Editing an antibody against a ParE-like toxin

The target was a ParE-like toxin domain protein from a bacterial type II toxin-antitoxin system: MSDEQNEIDVYESRRFTSALKKLSDSQLKIVEDEIDVIIKTPEIGVAKKGDLSHIRVHKFDVTNSQALLGYCWNETSIEIYLLS

The starting binder was an antibody Fv: VH: EVQLVESGGGLVQPGGSLRLSCAASGFTGGPPDVHWVRQAPGKGLEWLGEIETPLGLTDYADSVKGRFTISADTSKNTAYLQMNSLRAEDTAVYYCARSGYGRFGHPKVYWGQGTLVTVSS VL: DIQMTQSPSSLSASVGDRVTITCRASQDDIVYLAWYQQKPGKAPKLLIYSRPPLQSGVPSRFSGSGSGTDFTLTISSLQPEDFATYYCQQYDDTDATFGQGTKVEIK

Computed backbone of the complex, before any changes:
């Protein structure tokens, strides 16, 4: 991990960003914490199969439901997508 | 330096077809959404649609749904606008814009310089 | 599609004037709104999104406010370089529609 981790650009898709506006403050904190997990340890997600194998899936619980985040990354940026 | 370059514009007759390209360079990753926006001479901006790469999910404005198709080739870092059944009112400068949202919904948007499409007999 | 209606469609003002442009959405509960500036022959430039803070490199005289259906762009002291057309854009739902634009002319 770089000493400059807080300078990695995070890009959220419009669909992901729109979904966040529906969350309570506690739910949003859960999602923010899991994004931080991805930033620190981008290998944690499971690679998708087939044509999208460069996308990893991170699965976690948000109160009463399960979130599936797709992401890909490089040394300077992470892109985040809503899968479900 | 990041750059978006539209190409493929030109003169086409009514009823014709044309494919525009939006080639990205200088991005080291970055915004996952590609939008197409047009501006008729002397008129305002009109959003046409978007594609969320790499998932390929698309949305279209009602005005072009069924005639225009947005696609992308992530290996070439290029998005496309396929325009069919062109009409005189489709005459415009066509822009692509690449956008994504930083944490907490802050947009980051990059625009190309546009390509002119003229639909005329 | 969500309709965005800007007011006024054009205005003339002197350097130093306070200028206000409004944008109204046809649908309630809009959270994500952006303001763009466009000069002739140029691509649009993002000024403001949802609320402050301003996009990097944008003068502090530009501010945005509002929520729900009614949104306002304010230029607190108009400068000669602010001659341009301004657009609001909602990016809150499955579309990302623009208002029809407001042309600002300097007297």
């Amino acid at each position: 991990m770089s000493d400059e981790q807080n300078e990695i650009d995070v890009y959220e898709s419009r669909r992901f960003t729109s979904a966040l506006k529906k969350l309570s403050d506690s739910q949003l904190k859960i999602v923010e914490d899991e994004i931080d997990v991805i930033i620190k340890t981008p290998e944690i997600g499971v690679a998708k199969k087939g044509d999208l194998s460069h996308i990893r899936v991170h699965k976690f619980d948000v109160t009463n439901s399960q979130a599936l985040l797709g992401y890909c990354w490089n040394e300077t940026s992470i892109e985040i997508y809503l899968l479900s | 330096e990041v750059q978006l370059v539209e190409s493929g514009g030109g003169l086409v007759q009514p009823g014709g077809s044309l494919r525009l390209s939006c080639a990205a360079s200088g991005f080291t990753g970055g915004p996952p959404d590609v939008h197409w926006v047009r501006q008729a001479p002397g008129k305002g901006l009109e959003w046409l649609g978007e594609i969320e790469t790499p998932l390929g999910l698309t949305d279209y404005a009602d005005s072009v749904k069924g005639r225009f198709t947005i696609s992308a080739d992530t290996s070439k870092n290029t998005a496309y606008l396929q325009m069919n059944s062109l009409r005189a009112e489709d005459t415009a400068v066509y822009y692509c814009a690449r956008s994504g949202y930083g944490r907490f919904g802050h947009p980051k948007v990059y625009w190309g310089q546009g390509t002119l499409v003229t639909v005329s007999s | 599609d969500i309709q965005m209606t800007q007011s006024p469609s054009s205005l003339s003002a002197s350097v130093g004037d306070r200028v206000t442009i409004t944008c109204r959405a046809s649908q309630d509960d809009i959270v994500y709104l952006a303001w763009y500036q466009q000069k002739p022959g140029k691509a649009p430039k993002l000024l403001i999104y949802s609320r402050p803070p301003l996009q990097s490199g944008v003068p502090s005289r530009f501010s945005g406010s509002g929520s729900g259906t009614d949104f306002t762009l304010t230029i607190s002291s108009l400068q000669p370089e602010d001659f341009a057309t301004y657009y609001c854009q909602q990016y809150d739902d499955t579309d990302a529609t623009f208002g029809q634009g407001t042309k600002v002319e300097i007297k």

Binder residues are marked HC for heavy chain or LC for light chain, and unmarked residues belong to the target. Numbering runs sequentially along each chain rather than following an antibody scheme. Every structure and outcome here reflects a computed view of the interface, not a laboratory measurement.

The site combined a strand running from D9 to E12, a helix carrying the positively charged R14, R15 and K21, and a largely hydrophobic patch of I55, Y81 and L83. In the starting model, the third HC loop lay along the strand, the second covered the patch, and acidic residues from both chains faced the helix. Each round edited the best design so far, called the incumbent.

Round 1 tried HC T53→L and LC D95→E, which were predicted to leave the stability of the complex unchanged. HC T53 had no lasting contact, and the leucine only grazed Y81. The backbone of LC D95 had hydrogen-bonded to R14, whereas the glutamate hardly met it. Neither larger side chain found a firm partner, and the starting design stayed.

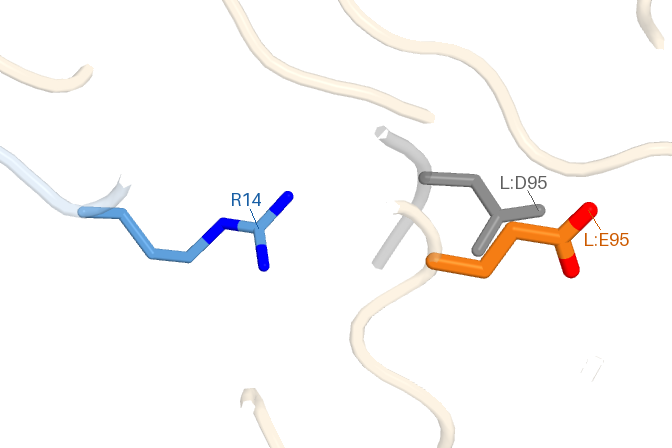
LC D95→E is shown beside R14, with the old side chain in gray, the new one in orange and the target in blue. In every panel, a dashed line is a polar contact in that particular model; the text goes by what most predictions agree on, which may be fewer bonds.

Round 2 combined HC G100→D with HC Y101→R, and the variant was expected to be a weaker binder. HC G100 had brushed E12, while HC Y101 had paired backbones with E12 and rested against R14 and T17. The variant could not be placed reliably, so its contacts offered no explanation. An arginine near R14 might have been repelled, but neither edit was isolated. Both were dropped.

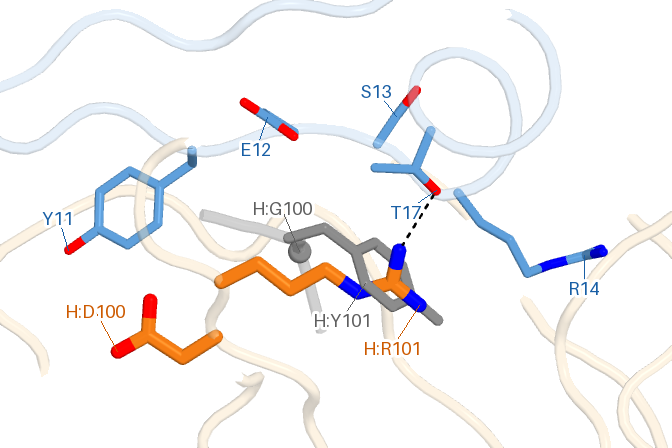
HC G100→D and HC Y101→R are shown with Y11, E12, S13, R14 and T17.

In round 3, HC G100→E was expected to bind about as well as the incumbent. The glutamate leaned on Y11, and HC R103 gained a backbone hydrogen bond with V10. Meanwhile, HC K108 lost its packing against Y11, as did HC P32 against Y81. Gains and losses may have cancelled, and the glycine remained.

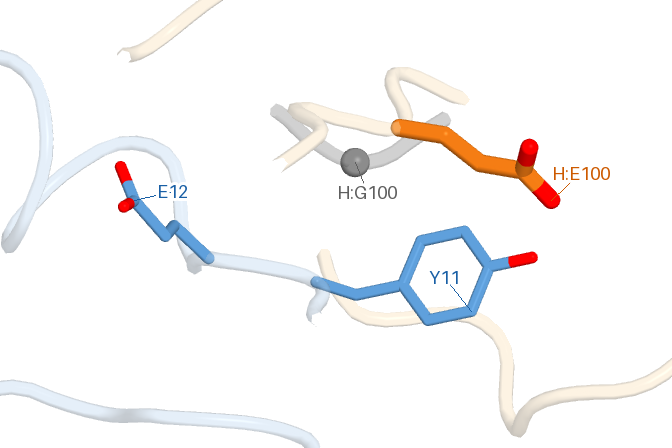
HC G100→E is shown near Y11 and E12.

Round 4 brought HC E50→R and LC Y91→K, a pair predicted to destabilize the complex. HC E50 had formed a salt bridge with R14, and LC Y91 had lightly touched R14 and S18. No dependable arrangement emerged for the variant. Removing an acid and adding positive charges beside a target arginine plausibly turned attraction into repulsion. The edits were discarded.

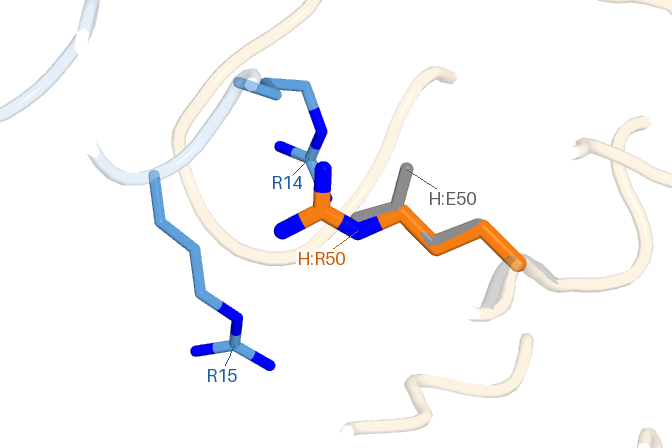
HC E50→R is shown with R14 and R15, with the variant laid onto the incumbent's pose.

With HC P54→F and HC F104→K, round 5 produced no clear change in predicted stability. The new phenylalanine contacted I55 and Y81 just as the proline had, while neighbouring HC L55 lost its hold on Y81. The lysine only skimmed E32, where HC F104 had packed, so opposite charges alone did not yield a salt bridge. The incumbent stood.

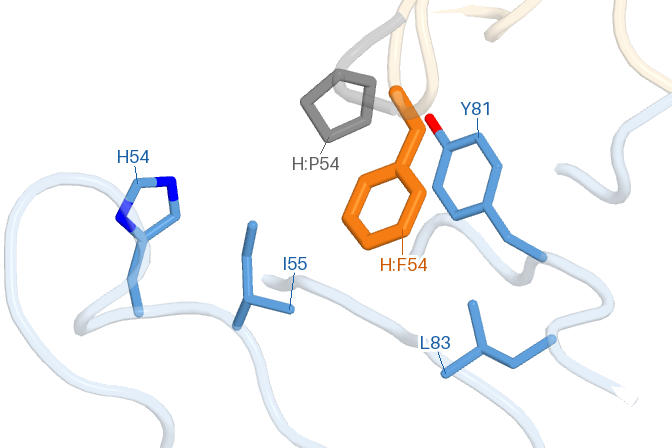
HC P54→F is shown among H54, I55, Y81 and L83.

Round 6 tested HC P32→L, which was predicted neither to stabilize nor to destabilize the complex. Leucine kept the proline's contacts with S13 and Y81 and also reached E12 and E79. Elsewhere, HC E52 traded packing against Y81 for a salt bridge with R15, and HC Y101 came away from T17. The wider reach brought no net benefit, and the edit was left behind.

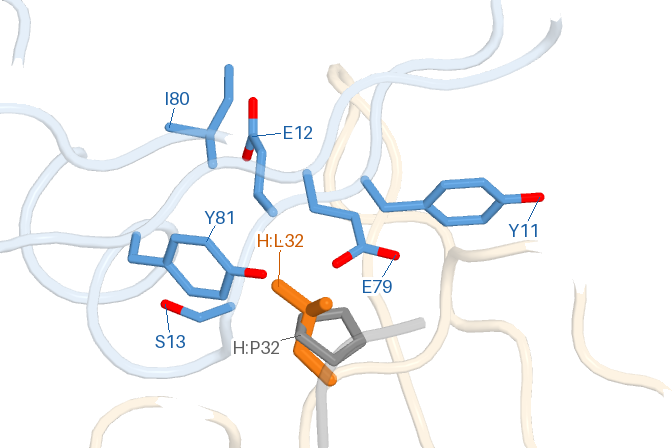
HC P32→L is shown with Y11, E12, S13, E79 and Y81.

Round 7 tested HC P54→G, which was predicted to stabilize the complex. Proline had sat against I55 and Y81, whereas glycine used its backbone to hydrogen-bond with the target's H54 and Y81. Proline restricts the backbone and lacks an amide hydrogen, so the more flexible glycine may have let this loop settle where it could bond directly. This variant became the incumbent.

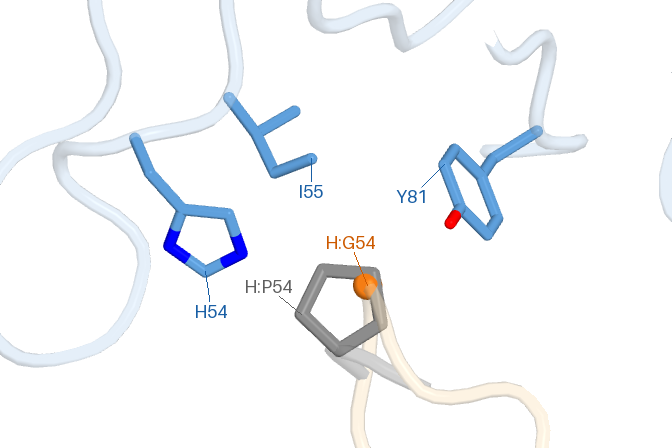
HC P54→G is shown beside the target's H54, I55 and Y81.

After LC R51→N and LC D93→T in round 8, the design was expected to be an equally strong binder. The asparagine gave up the arginine's salt bridge with E12 and its contact with T17, at little apparent cost. The threonine preserved the aspartate's hydrogen bond to R14, presumably because that bond came from the binder's backbone. Neither edit was kept.

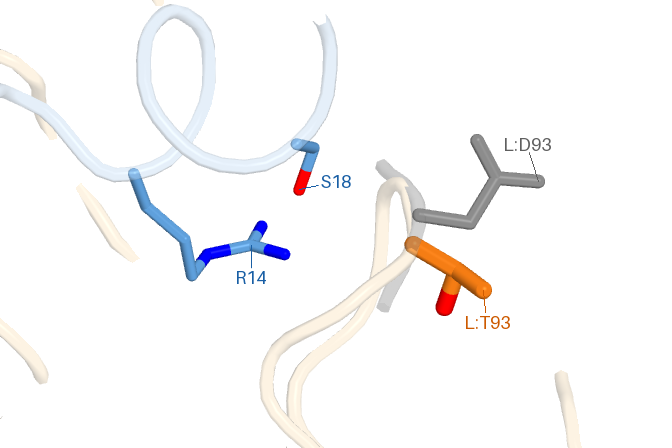
LC D93→T is shown with R14 and S18.

Round 9 paired HC G102→R with LC Y32→D, giving what was expected to be a stronger binder. The glycine had scarcely reached V10, but the arginine formed a salt bridge with D9 and lay against Y11. LC Y32 had packed against T17 and bonded to its backbone, while the aspartate turned to K21, taking over a salt bridge from LC D92. HC F104 also gained contact with V10. Both new charges complemented their surroundings, though their contributions could not be separated. Both were carried forward.

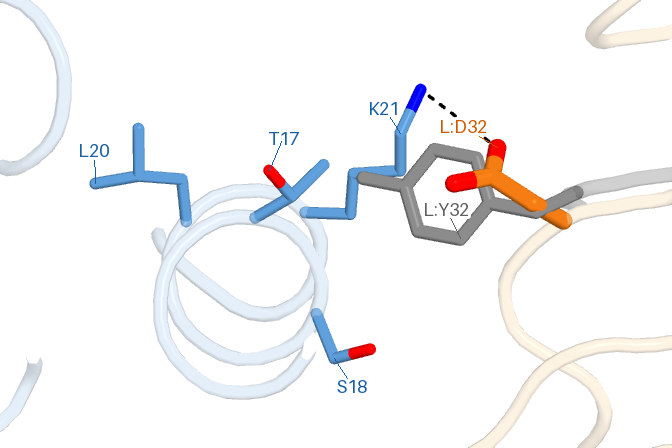
LC Y32→D is shown with T17, S18, L20 and K21.

In round 10, HC D33→E and LC A96→L were together predicted to stabilize the complex. The glutamate no longer packed against S13 but still lay against R14 and hydrogen-bonded to its backbone. The leucine also reached R14, where alanine had made no regular contact. HC E50 lost its packing there while keeping its salt bridge, and HC R102 gained packing against D9. Arginine has a hydrocarbon stem as well as a charged tip, so a closer fit around R14 may explain the gain. The pair entered the incumbent.

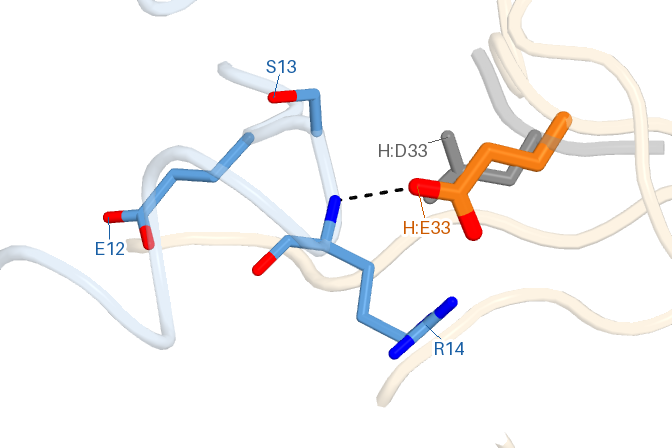
HC D33→E is shown next to E12, S13 and R14.

Round 11 applied HC P32→L and HC Y101→R, and expected binding strength stayed about level. Leucine added E12, S13 and E79 to the proline's contacts with Y11 and Y81. Arginine retained the tyrosine's backbone pairing with E12 but rested on T17 instead of R14, close to the like charge of K21. Its tolerance here suggested that HC Y101→R need not have caused the round 2 result by itself. The incumbent was retained.

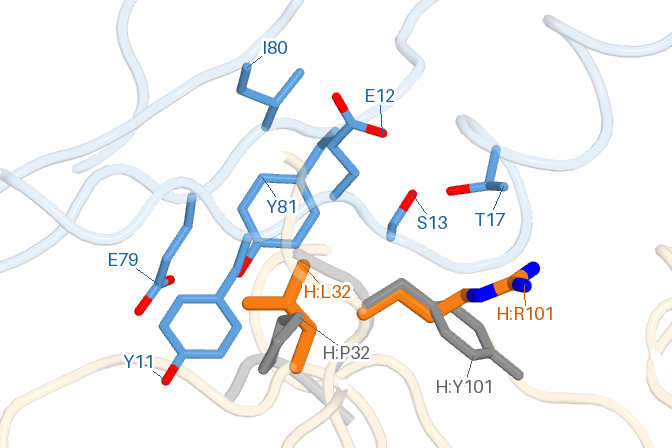
HC P32→L and HC Y101→R are shown with Y11, E12, S13, T17, E79 and Y81.

Round 12 introduced HC G30→S and HC E33→N, and a weaker binder was expected. Serine lost the glycine's backbone hydrogen bond to E79 and only brushed that residue and Y11. Asparagine still bonded to the backbone of R14 but lacked the glutamate's packing and charge. HC L57 and HC T58 also let go of R15. New contacts elsewhere apparently did not compensate, and both edits were rejected.

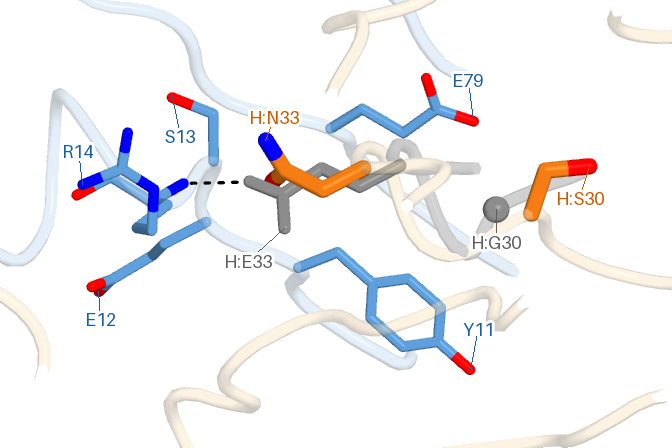
HC G30→S and HC E33→N are shown with Y11, E12, S13, R14 and E79.

In round 13, HC P32→L alone was predicted to leave the complex about as stable as before. Leucine again extended the proline's footprint to E12, S13 and E79, while HC K108 lost its salt bridge with D9. Touching more of the target did not in itself make a better design, and the proline stayed.

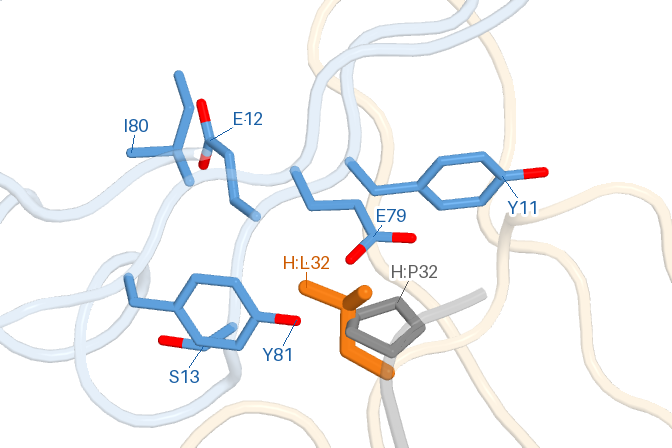
HC P32→L is shown amid Y11, E12, S13, E79 and Y81.

Round 14 made HC G30→L and HC G54→I, which were predicted to destabilize the complex severely. The glycines' backbone hydrogen bonds, to the target's E79 and H54 respectively, disappeared. Leucine made only glancing contact with E79, and isoleucine lay against C72 and Y81. Bonds from HC T28 to N74 and from HC E52 to S13 went too. Since phenylalanine had been tolerated in place of HC P54, altered loop geometry seemed a likelier cause than bulk alone. Neither edit was adopted.

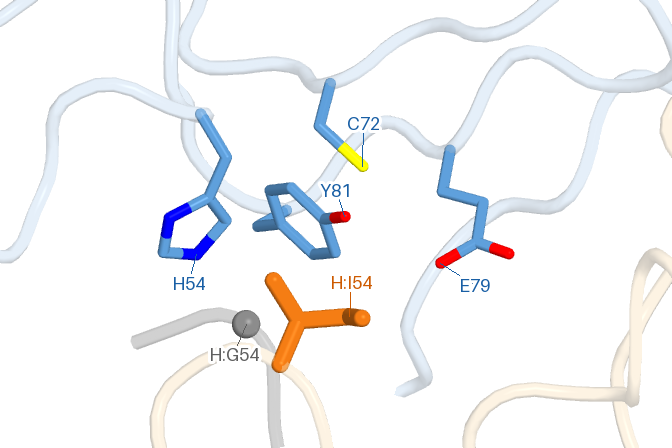
HC G54→I is shown with the target's H54, C72, E79 and Y81.

Round 15 joined HC P32→L to LC T94→D, for a binder expected to be neither stronger nor weaker. Leucine made its familiar wider set of contacts. The aspartate lost the threonine's backbone bond to R14 and found no steady partner, so an extra acid near the basic helix was not automatically useful. The incumbent held.

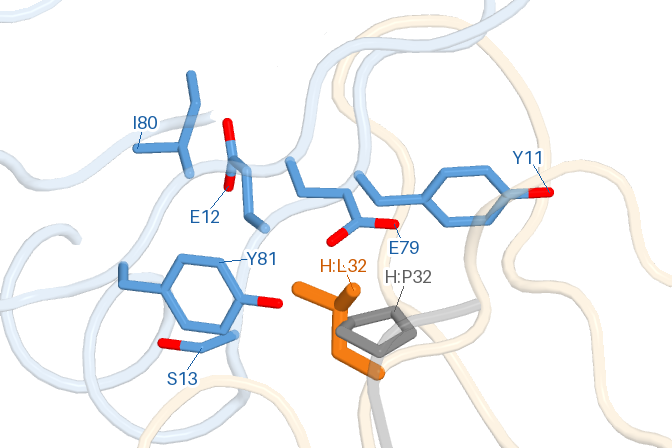
HC P32→L is shown against Y11, E12, S13, E79 and Y81.

Round 16 tried HC E33→I and HC R103→L, and the result was expected to be a far weaker binder. HC E33 had held R14. HC R103 had paired backbones with V10, packed against V10, E12 and I35, and formed salt bridges with E12 and E32. The variant's placement was too uncertain to read, but hydrophobic side chains could not have reproduced the polar side-chain bonds, a likely reason for the decline. The pair was dropped.

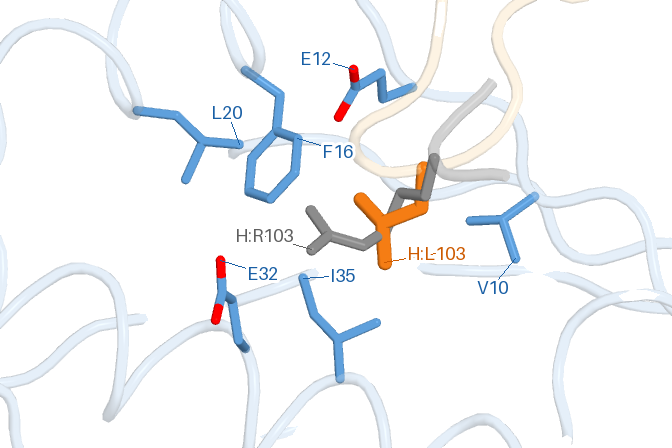
HC R103→L is shown with V10, E12, F16, L20, E32 and I35.

The best design overall came from round 10 and carried HC D33→E, HC P54→G, HC G102→R, LC Y32→D and LC A96→L. It was expected to be a far stronger binder than the start, although its modelled interface was only moderately certain.

Its sequence was: VH: EVQLVESGGGLVQPGGSLRLSCAASGFTGGPPEVHWVRQAPGKGLEWLGEIETGLGLTDYADSVKGRFTISADTSKNTAYLQMNSLRAEDTAVYYCARSGYRRFGHPKVYWGQGTLVTVSS VL: DIQMTQSPSSLSASVGDRVTITCRASQDDIVDLAWYQQKPGKAPKLLIYSRPPLQSGVPSRFSGSGSGTDFTLTISSLQPEDFATYYCQQYDDTDLTFGQGTKVEIK

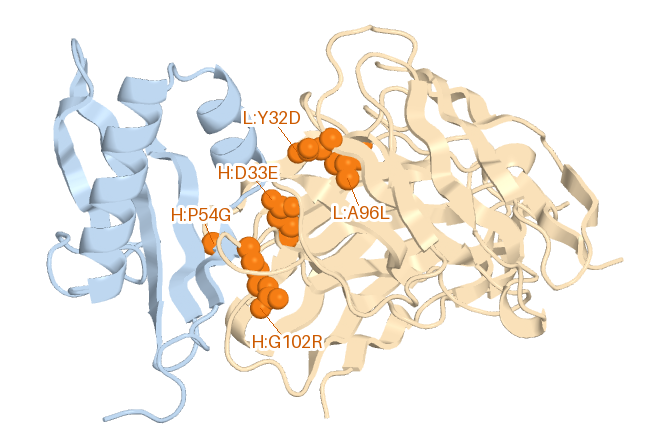
The whole final complex is shown with the target in pale blue, the binder in pale orange and the side chains that differ from the start as orange spheres.

For this target, the predictions favored surrounding R14 with both acidic and nonpolar groups. HC E33, HC E50 and HC D59 supplied the acids, with HC D59 also bridging to R15, while HC Y101, LC Y91 and LC L96 provided packing. The target's acidic D9, E12 and E32 suited long, positive side chains, as in HC R102, HC R103 and HC K108. The case for LC D32 was less clear, since it arrived alongside HC R102 and its bridge to K21 was not among the final design's steady contacts.

Around Y81, the predictions favored a hydrophobic side chain such as HC L55, with glycines at HC positions 30 and 54 making backbone hydrogen bonds. The warnings all came from paired edits: avoid replacing both glycines with bulky residues, putting positive charges at HC position 50 and LC position 91 beside R14, or exchanging the charged HC E33 and HC R103 for hydrophobic side chains.